Biochemist: An arginine on a strand of bacterial tRNA-specific adenosine deaminase, our target, faces two helices of a 71-residue minibinder.

The target sequence is MPRDENDLPDPDESHGHSGEGENEDEIFFDSRFMEEALRLARKAGAKEEVPVGAIIVREGQIIARAYNQVELLKDATAHAEMIALTQAQEAVGDWRLTDCTLYVTKEPCPMCAGAIVHTRLRRVVFGIGDPKAGALGGAFNLLDLKGLNHTCLVTPGFRAEESLSLLRQFFKERRG

The starting binder is QYQLTDEEVARYSRLSPAFRALLEDSQEAAAELRADPGGPGAPANRVIIKVNERRMLRIMRIYEAIRRARQ

Modelled complex:
């Protein structure tokens, strides 16, 4: 999780992205689903949490909605992704999320990327990249590890500018 | 199968900011379910209530264990 403005990418590192091979209907739904993740990120910010939101979708339905709760729960692992994955596994009734897509406003850290691999998640769509701690291409890509028997589709930089704006406002309002 | 009583909810909402945050999210999810039971977010709202209830019970059990250890 970023700690201050120095952990944020520069504005021109915003990576609005529409990957090849995605159909236009999927991109349209991706935008609507990321909108909900952005709403949850704003909710986190209003509660003085780092503004990260996440949803998980299965068969066109939102089955998980979460936001960062590290300070609220006094739990360093209470990232939006971790909470959303817990919700999704409960909703599915299985630890395997092979037909689910995670929408998260910021690139997953190493902990969350590992959880994504463990749950066999089909796809991740993330907003702003994290060049210092991002584990799906920013600082490194966990999916490049030799010996993993899981492949996950990754759509980086989706609506990244909105996500970056929330993070910048959050850290600007704090002194430390 | 355990269900929190109104007295437990009131007590642990005062004692634990984490309990209160979980309760608030559950109440919001429940209100959305009542307003739109077949809406696109209904599955998530049902699971939020269930998952948060487990976490709230865990918090309560920790407080009760501490209380017993002091007696």
């Amino acid at each position: 999780m970023p700690r201050d403005e120095n952990d944020l990418p520069d504005p021109d590192e915003s990576h609005g992205h529409s990957g090849e091979g995605e159909n236009e209907d999927e991109i349209f739904f991706d935008s609507r689903f990321m909108e909900e993740a952005l709403r949850l990120a704003r909710k986190a910010g209003a509660k003085e949490e780092v503004p990260v939101g996440a949803i998980i979708v299965r068969e066109g339905q939102i089955i998980a909605r979460a936001y960062n709760q590290v300070e609220l729960l006094k739990d360093a692992t209470a990232h939006a992704e971790m909470i959303a994955l817990t919700q999704a596994q409960e909703a599915v009734g299985d630890w395997r999320l092979t037909d689910c897509t995670l929408y998260v406003t910021k690139e997953p850290c190493p902990m969350c990327a590992g959880a994504i691999v463990h749950t066999r998640l089909r796809r991740v769509v993330f907003g702003i990249g994290d060049p210092k701690a991002g584990a799906l291409g920013g600082a490194f890509n966990l999916l490049d590890l030799k010996g993993l028997n899981h492949t996950c589709l990754v759509t980086p930089g989706f609506r990244a500018e909105e996500s970056l704006s929330l993070l910048r406002q959050f850290f600007k309002e704090r002194r430390g | 199968q355990y269900q929190l009583t109104d007295e437990e909810v009131a007590r642990y909402s005062r004692l634990s900011p984490a309990f209160r945050a979980l309760l608030e999210d559950s109440q919001e999810a429940a209100a959305e379910l009542r307003a739109d039971p077949g809406g696109p977010g209904a599955p998530a709202n049902r699971v939020i209530i269930k998952v948060n209830e487990r976490r709230m019970l865990r918090i309560m059990r920790i407080y009760e264990a501490i209380r017993r250890a002091r007696q």

Structural biologist: All the structures and binding effects here are computed predictions, not measurements. Each variant is built on the best design so far, the reference, and compared with it.

Biochemist: The binder's Glu32, in helix 2, forms a salt bridge with that arginine, Arg65. Does Glu32Trp improve binding?

Structural biologist: No, it is a predicted regression. The variant cannot be placed confidently on the target, though losing the charge pair is a plausible cause.

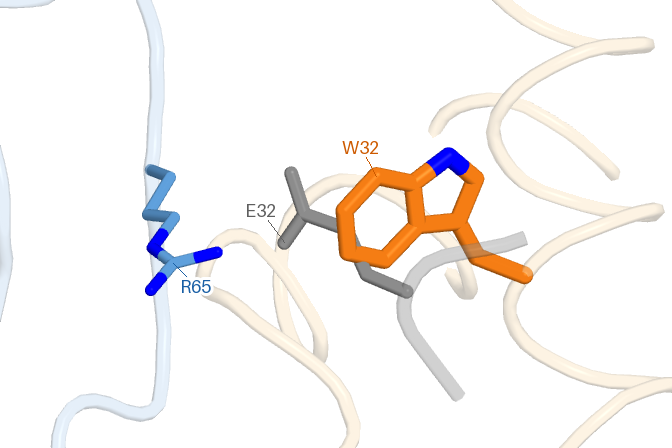
Glu32Trp is overlaid on the reference pose near target Arg65, with the old side chain gray, the new one orange and target residues blue. In every panel, a dashed line is a polar contact in that particular model; the text follows the consensus of the predictions, so the two can differ.

Biochemist: Gly41, in binder helix 3, only grazes the target's Arg65. Should Gly41Leu go into affinity maturation?

Structural biologist: Yes, predicted binding rises greatly, and this becomes the reference. Leucine lies against Arg65, probably covering its hydrocarbon stem, and may also steady the helix. Elsewhere, binder Glu28 gains a salt bridge to target Lys47, while binder Asp25 and Ala44 lose hydrogen bonds to target Gln69 and Ile62, respectively.

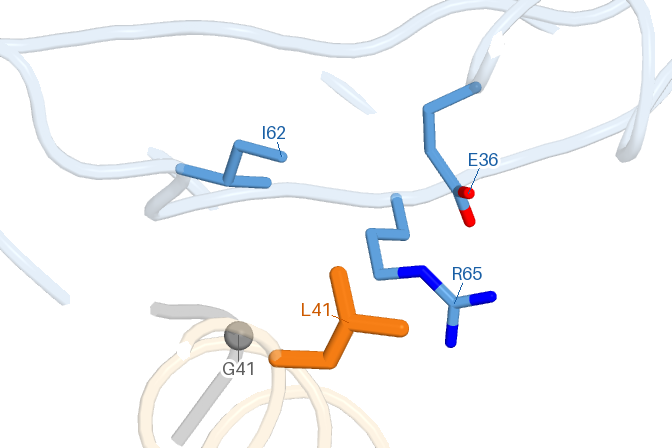
Gly41Leu is shown with target Glu36, Ile62 and Arg65.

Biochemist: Ala18, in binder helix 2, rests on the target's Leu73. What does Ala18Leu do to affinity?

Structural biologist: It sharply reduces predicted affinity. No reliable binding arrangement emerges, so I can only suspect that leucine is too bulky here.

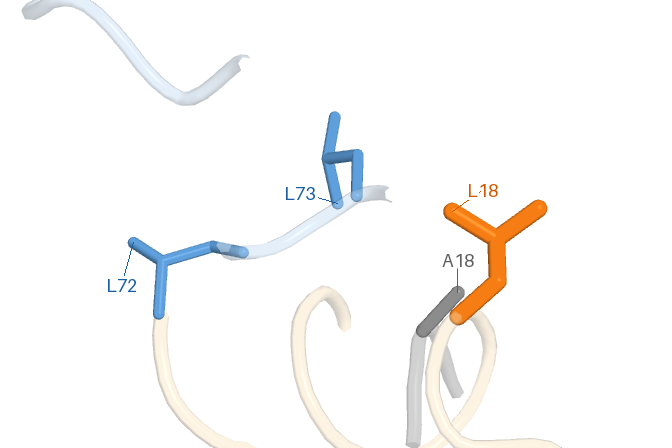
Ala18Leu is shown with target Leu72 and Leu73.

Biochemist: Val47, in binder helix 3, touches Gln87, Glu90 and Ala91 on a target helix. Is Val47Ala an improvement?

Structural biologist: Yes, a predicted improvement, and it joins the reference. Alanine touches only Gln87, but binder Leu41 now reaches target Ile62, and binder Val51 reaches target Thr86. The smaller, helix-friendly residue may let the helix settle better, although binder Glu28 loses its bridge to target Lys47.

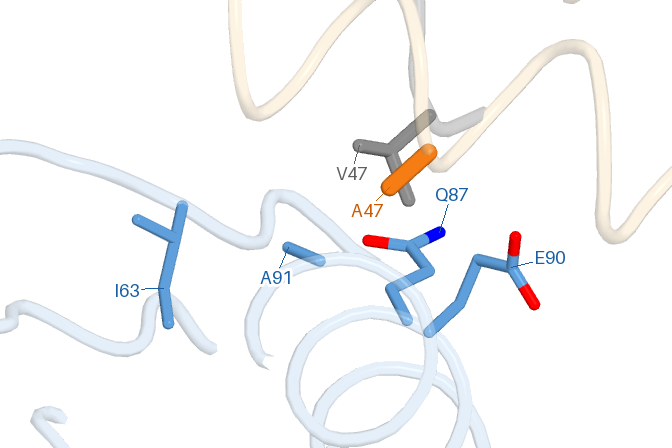
Val47Ala is shown with target Ile63, Gln87, Glu90 and Ala91.

Biochemist: The binder's Leu41 sits against target Ile62 and Arg65. Is Leu41Val worth taking forward?

Structural biologist: It is optional; computed binding is about the same, so the reference keeps leucine. Valine holds Arg65 but lets go of Ile62, whose backbone regains its hydrogen bond with binder Ala44. Those changes may offset each other.

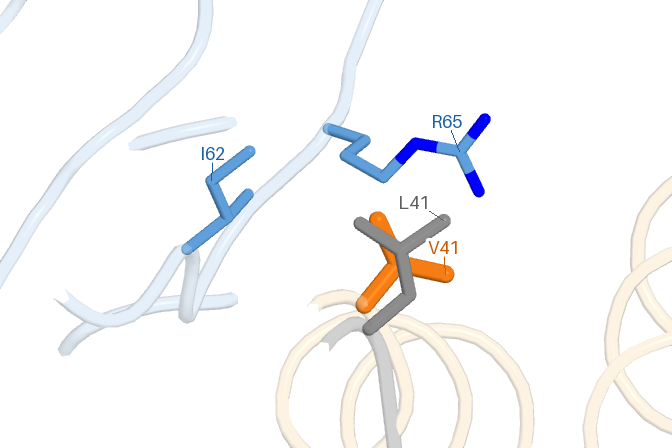
Leu41Val is shown with target Ile62 and Arg65.

Biochemist: How does Glu32Asp, at the binder glutamate paired with target Arg65, affect affinity?

Structural biologist: Predicted affinity falls. Aspartate makes no lasting target contact, and binder Asn45 loses its hydrogen bond to Arg65. The charge is the same, but the side chain is apparently too short.

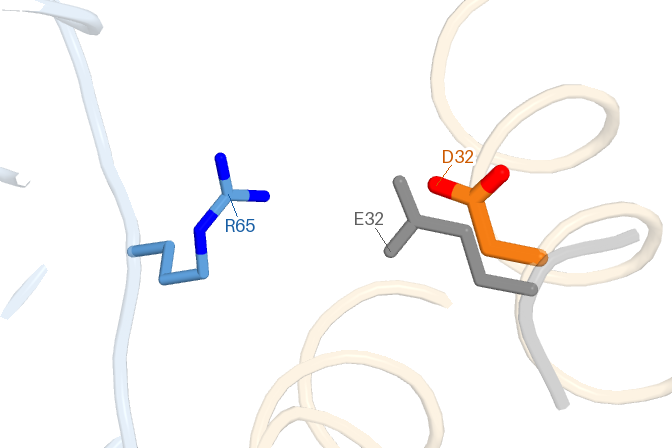
Glu32Asp is shown with target Arg65.

Biochemist: Does Glu32Tyr, replacing the same salt-bridging glutamate, improve binding?

Structural biologist: No, modelled binding is worse. Tyrosine finds no stable partner, and the bond from binder Asn45 to target Arg65 again disappears. This position seems to need both glutamate's charge and its reach.

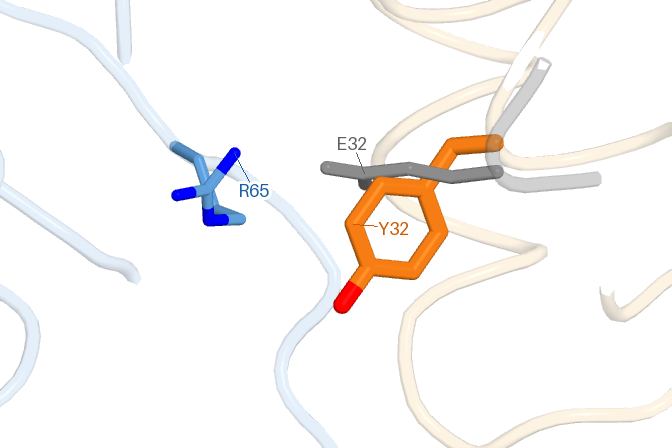
Glu32Tyr is shown with target Arg65.

Biochemist: Ala21, in binder helix 2, contacts Leu72 in a target loop. Should Ala21Phe go forward?

Structural biologist: Yes, it is expected to boost binding and enters the reference. The ring spans target Lys47, Tyr67, Gln69, Leu72 and Leu73, probably burying surface that alanine leaves open. Binder Asp25 stops leaning against Tyr67.

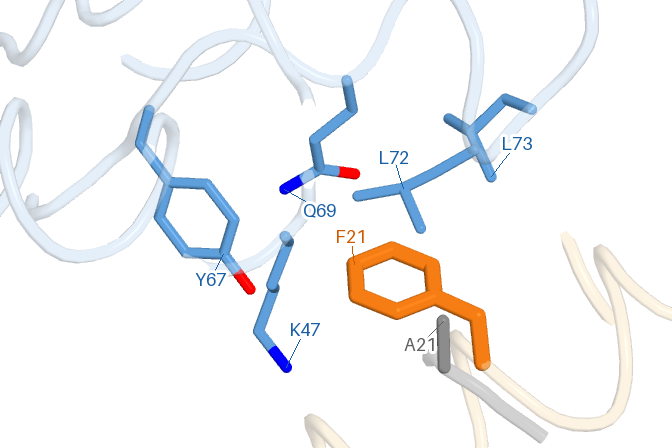
Ala21Phe is shown with target Lys47, Tyr67, Gln69, Leu72 and Leu73.

Biochemist: With the binder's Phe21 covering that patch, what does Phe21Tyr do to affinity?

Structural biologist: It lowers computed affinity. Tyrosine adds a hydrogen bond to target Tyr67 but loses touch with target Leu73. Accommodating the hydroxyl may draw the ring away from that hydrophobic contact.

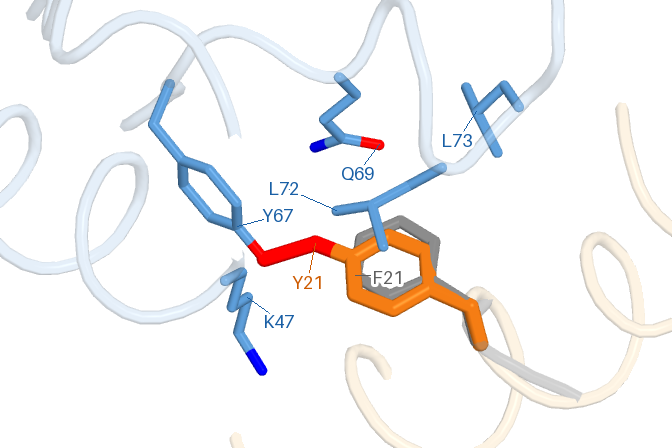
Phe21Tyr is shown with target Lys47, Tyr67, Gln69, Leu72 and Leu73.

Biochemist: The binder's Ala47 touches target Gln87. Does Ala47Thr represent an improvement?

Structural biologist: No, the prediction is a regression. Threonine touches target Glu90 as well as Gln87, while binder Leu41 loses target Ile62. That resembles the arrangement with valine, suggesting that a branched side chain here props the helix away.

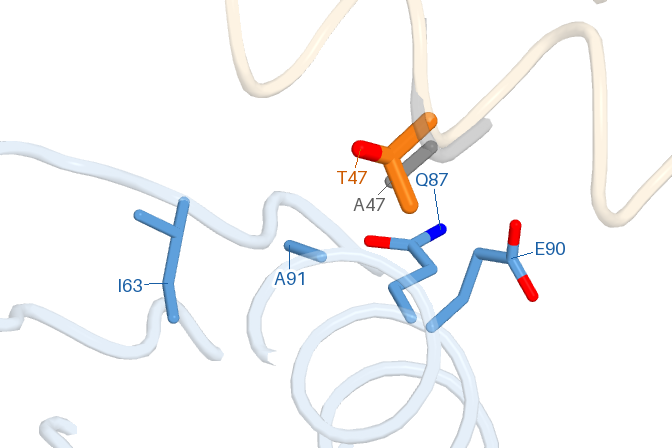
Ala47Thr is shown with target Ile63, Gln87, Glu90 and Ala91.

Biochemist: Val51, in binder helix 3, meets target Thr86, Gln87 and Glu90. Does Val51Tyr belong in affinity maturation?

Structural biologist: It is optional, since predicted binding hardly changes, and the reference keeps valine. Tyrosine trades Glu90 for target Ile83. Binder Arg54 now nestles against Glu90, while binder Leu41 loses target Ile62, so gains and losses may cancel.

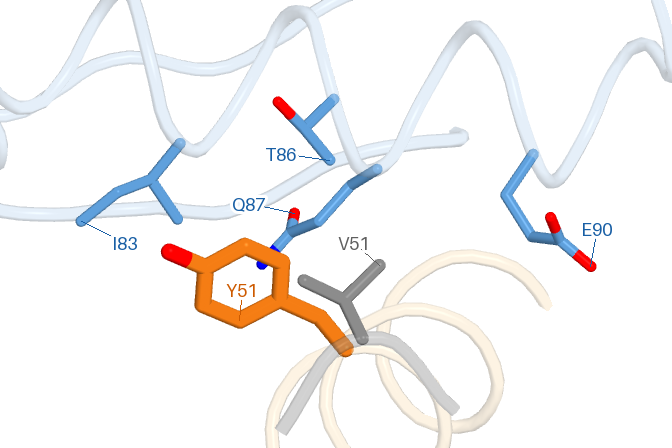
Val51Tyr is shown with target Ile83, Thr86, Gln87 and Glu90.

Biochemist: Arg54, in binder helix 3, forms a salt bridge with target Glu90. What happens to affinity with Arg54Pro?

Structural biologist: It drops steeply in the prediction. Proline has no persistent target contact, although binder Pro43 picks up target Ile63. Besides removing the bridge, proline probably distorts the helix, and this variant cannot separate the two effects.

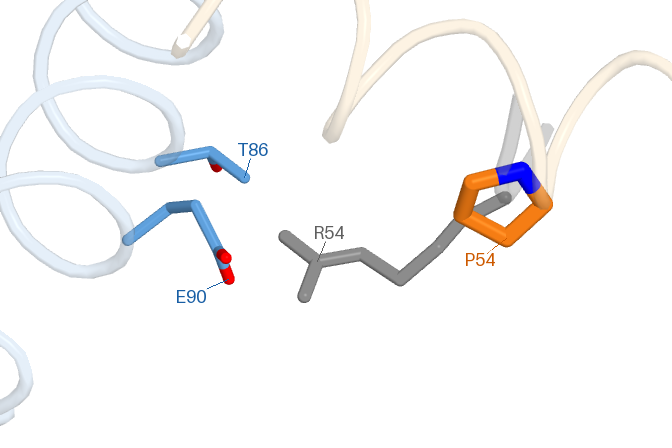
Arg54Pro is shown with target Thr86 and Glu90.

Biochemist: Back at the binder's Val51, against target Thr86, Gln87 and Glu90, does Val51Leu improve binding?

Structural biologist: No, it is a large predicted regression. Leucine keeps Thr86 and Gln87 and loses Glu90. But tyrosine also loses Glu90 and is tolerated, so the contacts alone do not explain this.

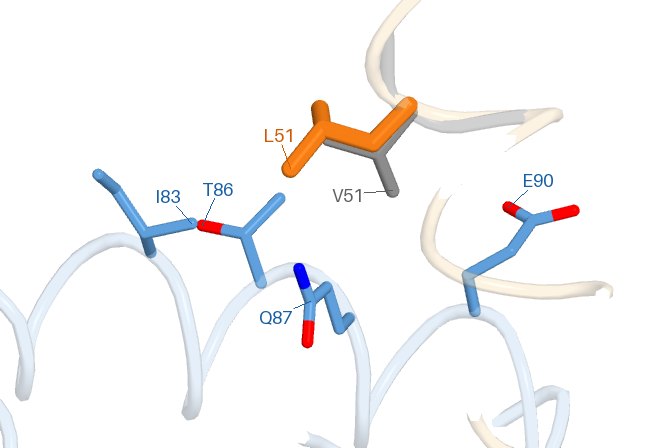
Val51Leu is shown with target Ile83, Thr86, Gln87 and Glu90.

Biochemist: Leu4, in a binder loop, has no consistent contact with the target. Should Leu4Ile be included?

Structural biologist: That is optional; modelled binding seems unaffected, and the reference stands. Isoleucine does not engage the target either, as one might expect of a conservative mutation away from the interface.

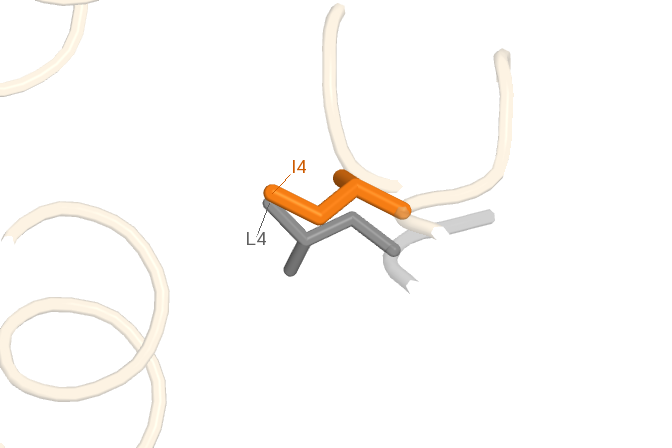
Leu4Ile is shown with no target residue near enough to draw.

Biochemist: The binder's Phe21 contacts target Lys47, Tyr67, Gln69, Leu72 and Leu73. What does Phe21His do to affinity?

Structural biologist: It leaves predicted affinity about level, so phenylalanine stays. Histidine gives up Lys47 but keeps the others, including Leu73, and hydrogen-bonds to Gln69. That bond, with binder Asp25 resting on Tyr67 again, may compensate for the smaller ring.

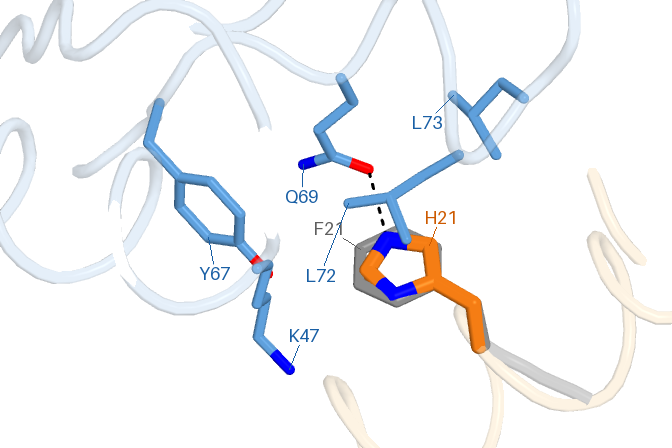
Phe21His is shown with target Lys47, Tyr67, Gln69, Leu72 and Leu73.

Biochemist: Arg55, in binder helix 3, lies against target Leu73 and forms a salt bridge with target Asp75. Is Arg55Asn an improvement?

Structural biologist: No, computed binding weakens. Asparagine keeps neither contact, probably because it is short and uncharged.

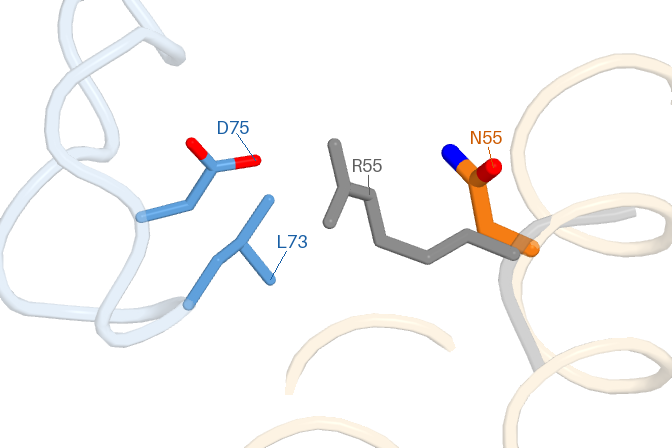
Arg55Asn is shown with target Leu73 and Asp75.

Biochemist: Which design ranks best overall?

Structural biologist: Gly41Leu + Val47Ala + Ala21Phe, which has a confidently modelled interface and is predicted to bind far better than the start.

Its sequence is QYQLTDEEVARYSRLSPAFRFLLEDSQEAAAELRADPGGPLAPANRAIIKVNERRMLRIMRIYEAIRRARQ

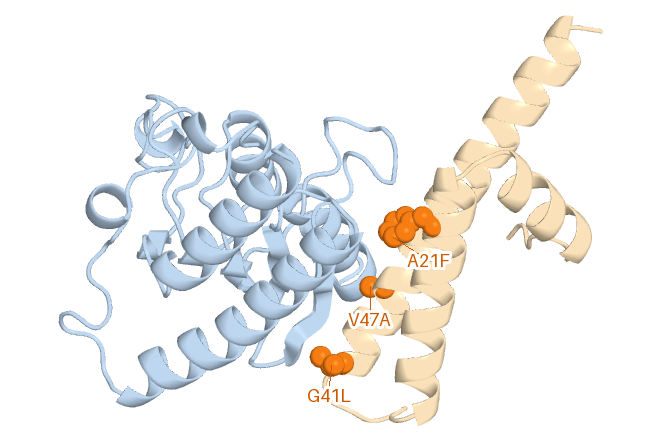
The whole complex shows the target in pale blue and the binder in pale orange, with the side chains of Gly41Leu + Val47Ala + Ala21Phe as orange spheres.

Biochemist: What does this target want from a binder?

Structural biologist: On binder helix 2, the predictions favor a ring at position 21, phenylalanine or histidine, that reaches from target Tyr67 to Leu73, with a small alanine nearby at 18. On helix 3, they favor leucine or valine at 41 against target Arg65, alanine at 47 against target Gln87, and valine or tyrosine at 51.

Around those contacts, they favor long, charged side chains: binder Glu32 for target Arg65, binder Arg54 for target Glu90, and binder Arg55 for target Asp75.

In the binder, they argue against leucine at 18 or 51, tyrosine or alanine at 21, glycine at 41, branched residues at 47 and proline at 54. Shortening or neutralizing those salt-bridging side chains is also expected to cost affinity.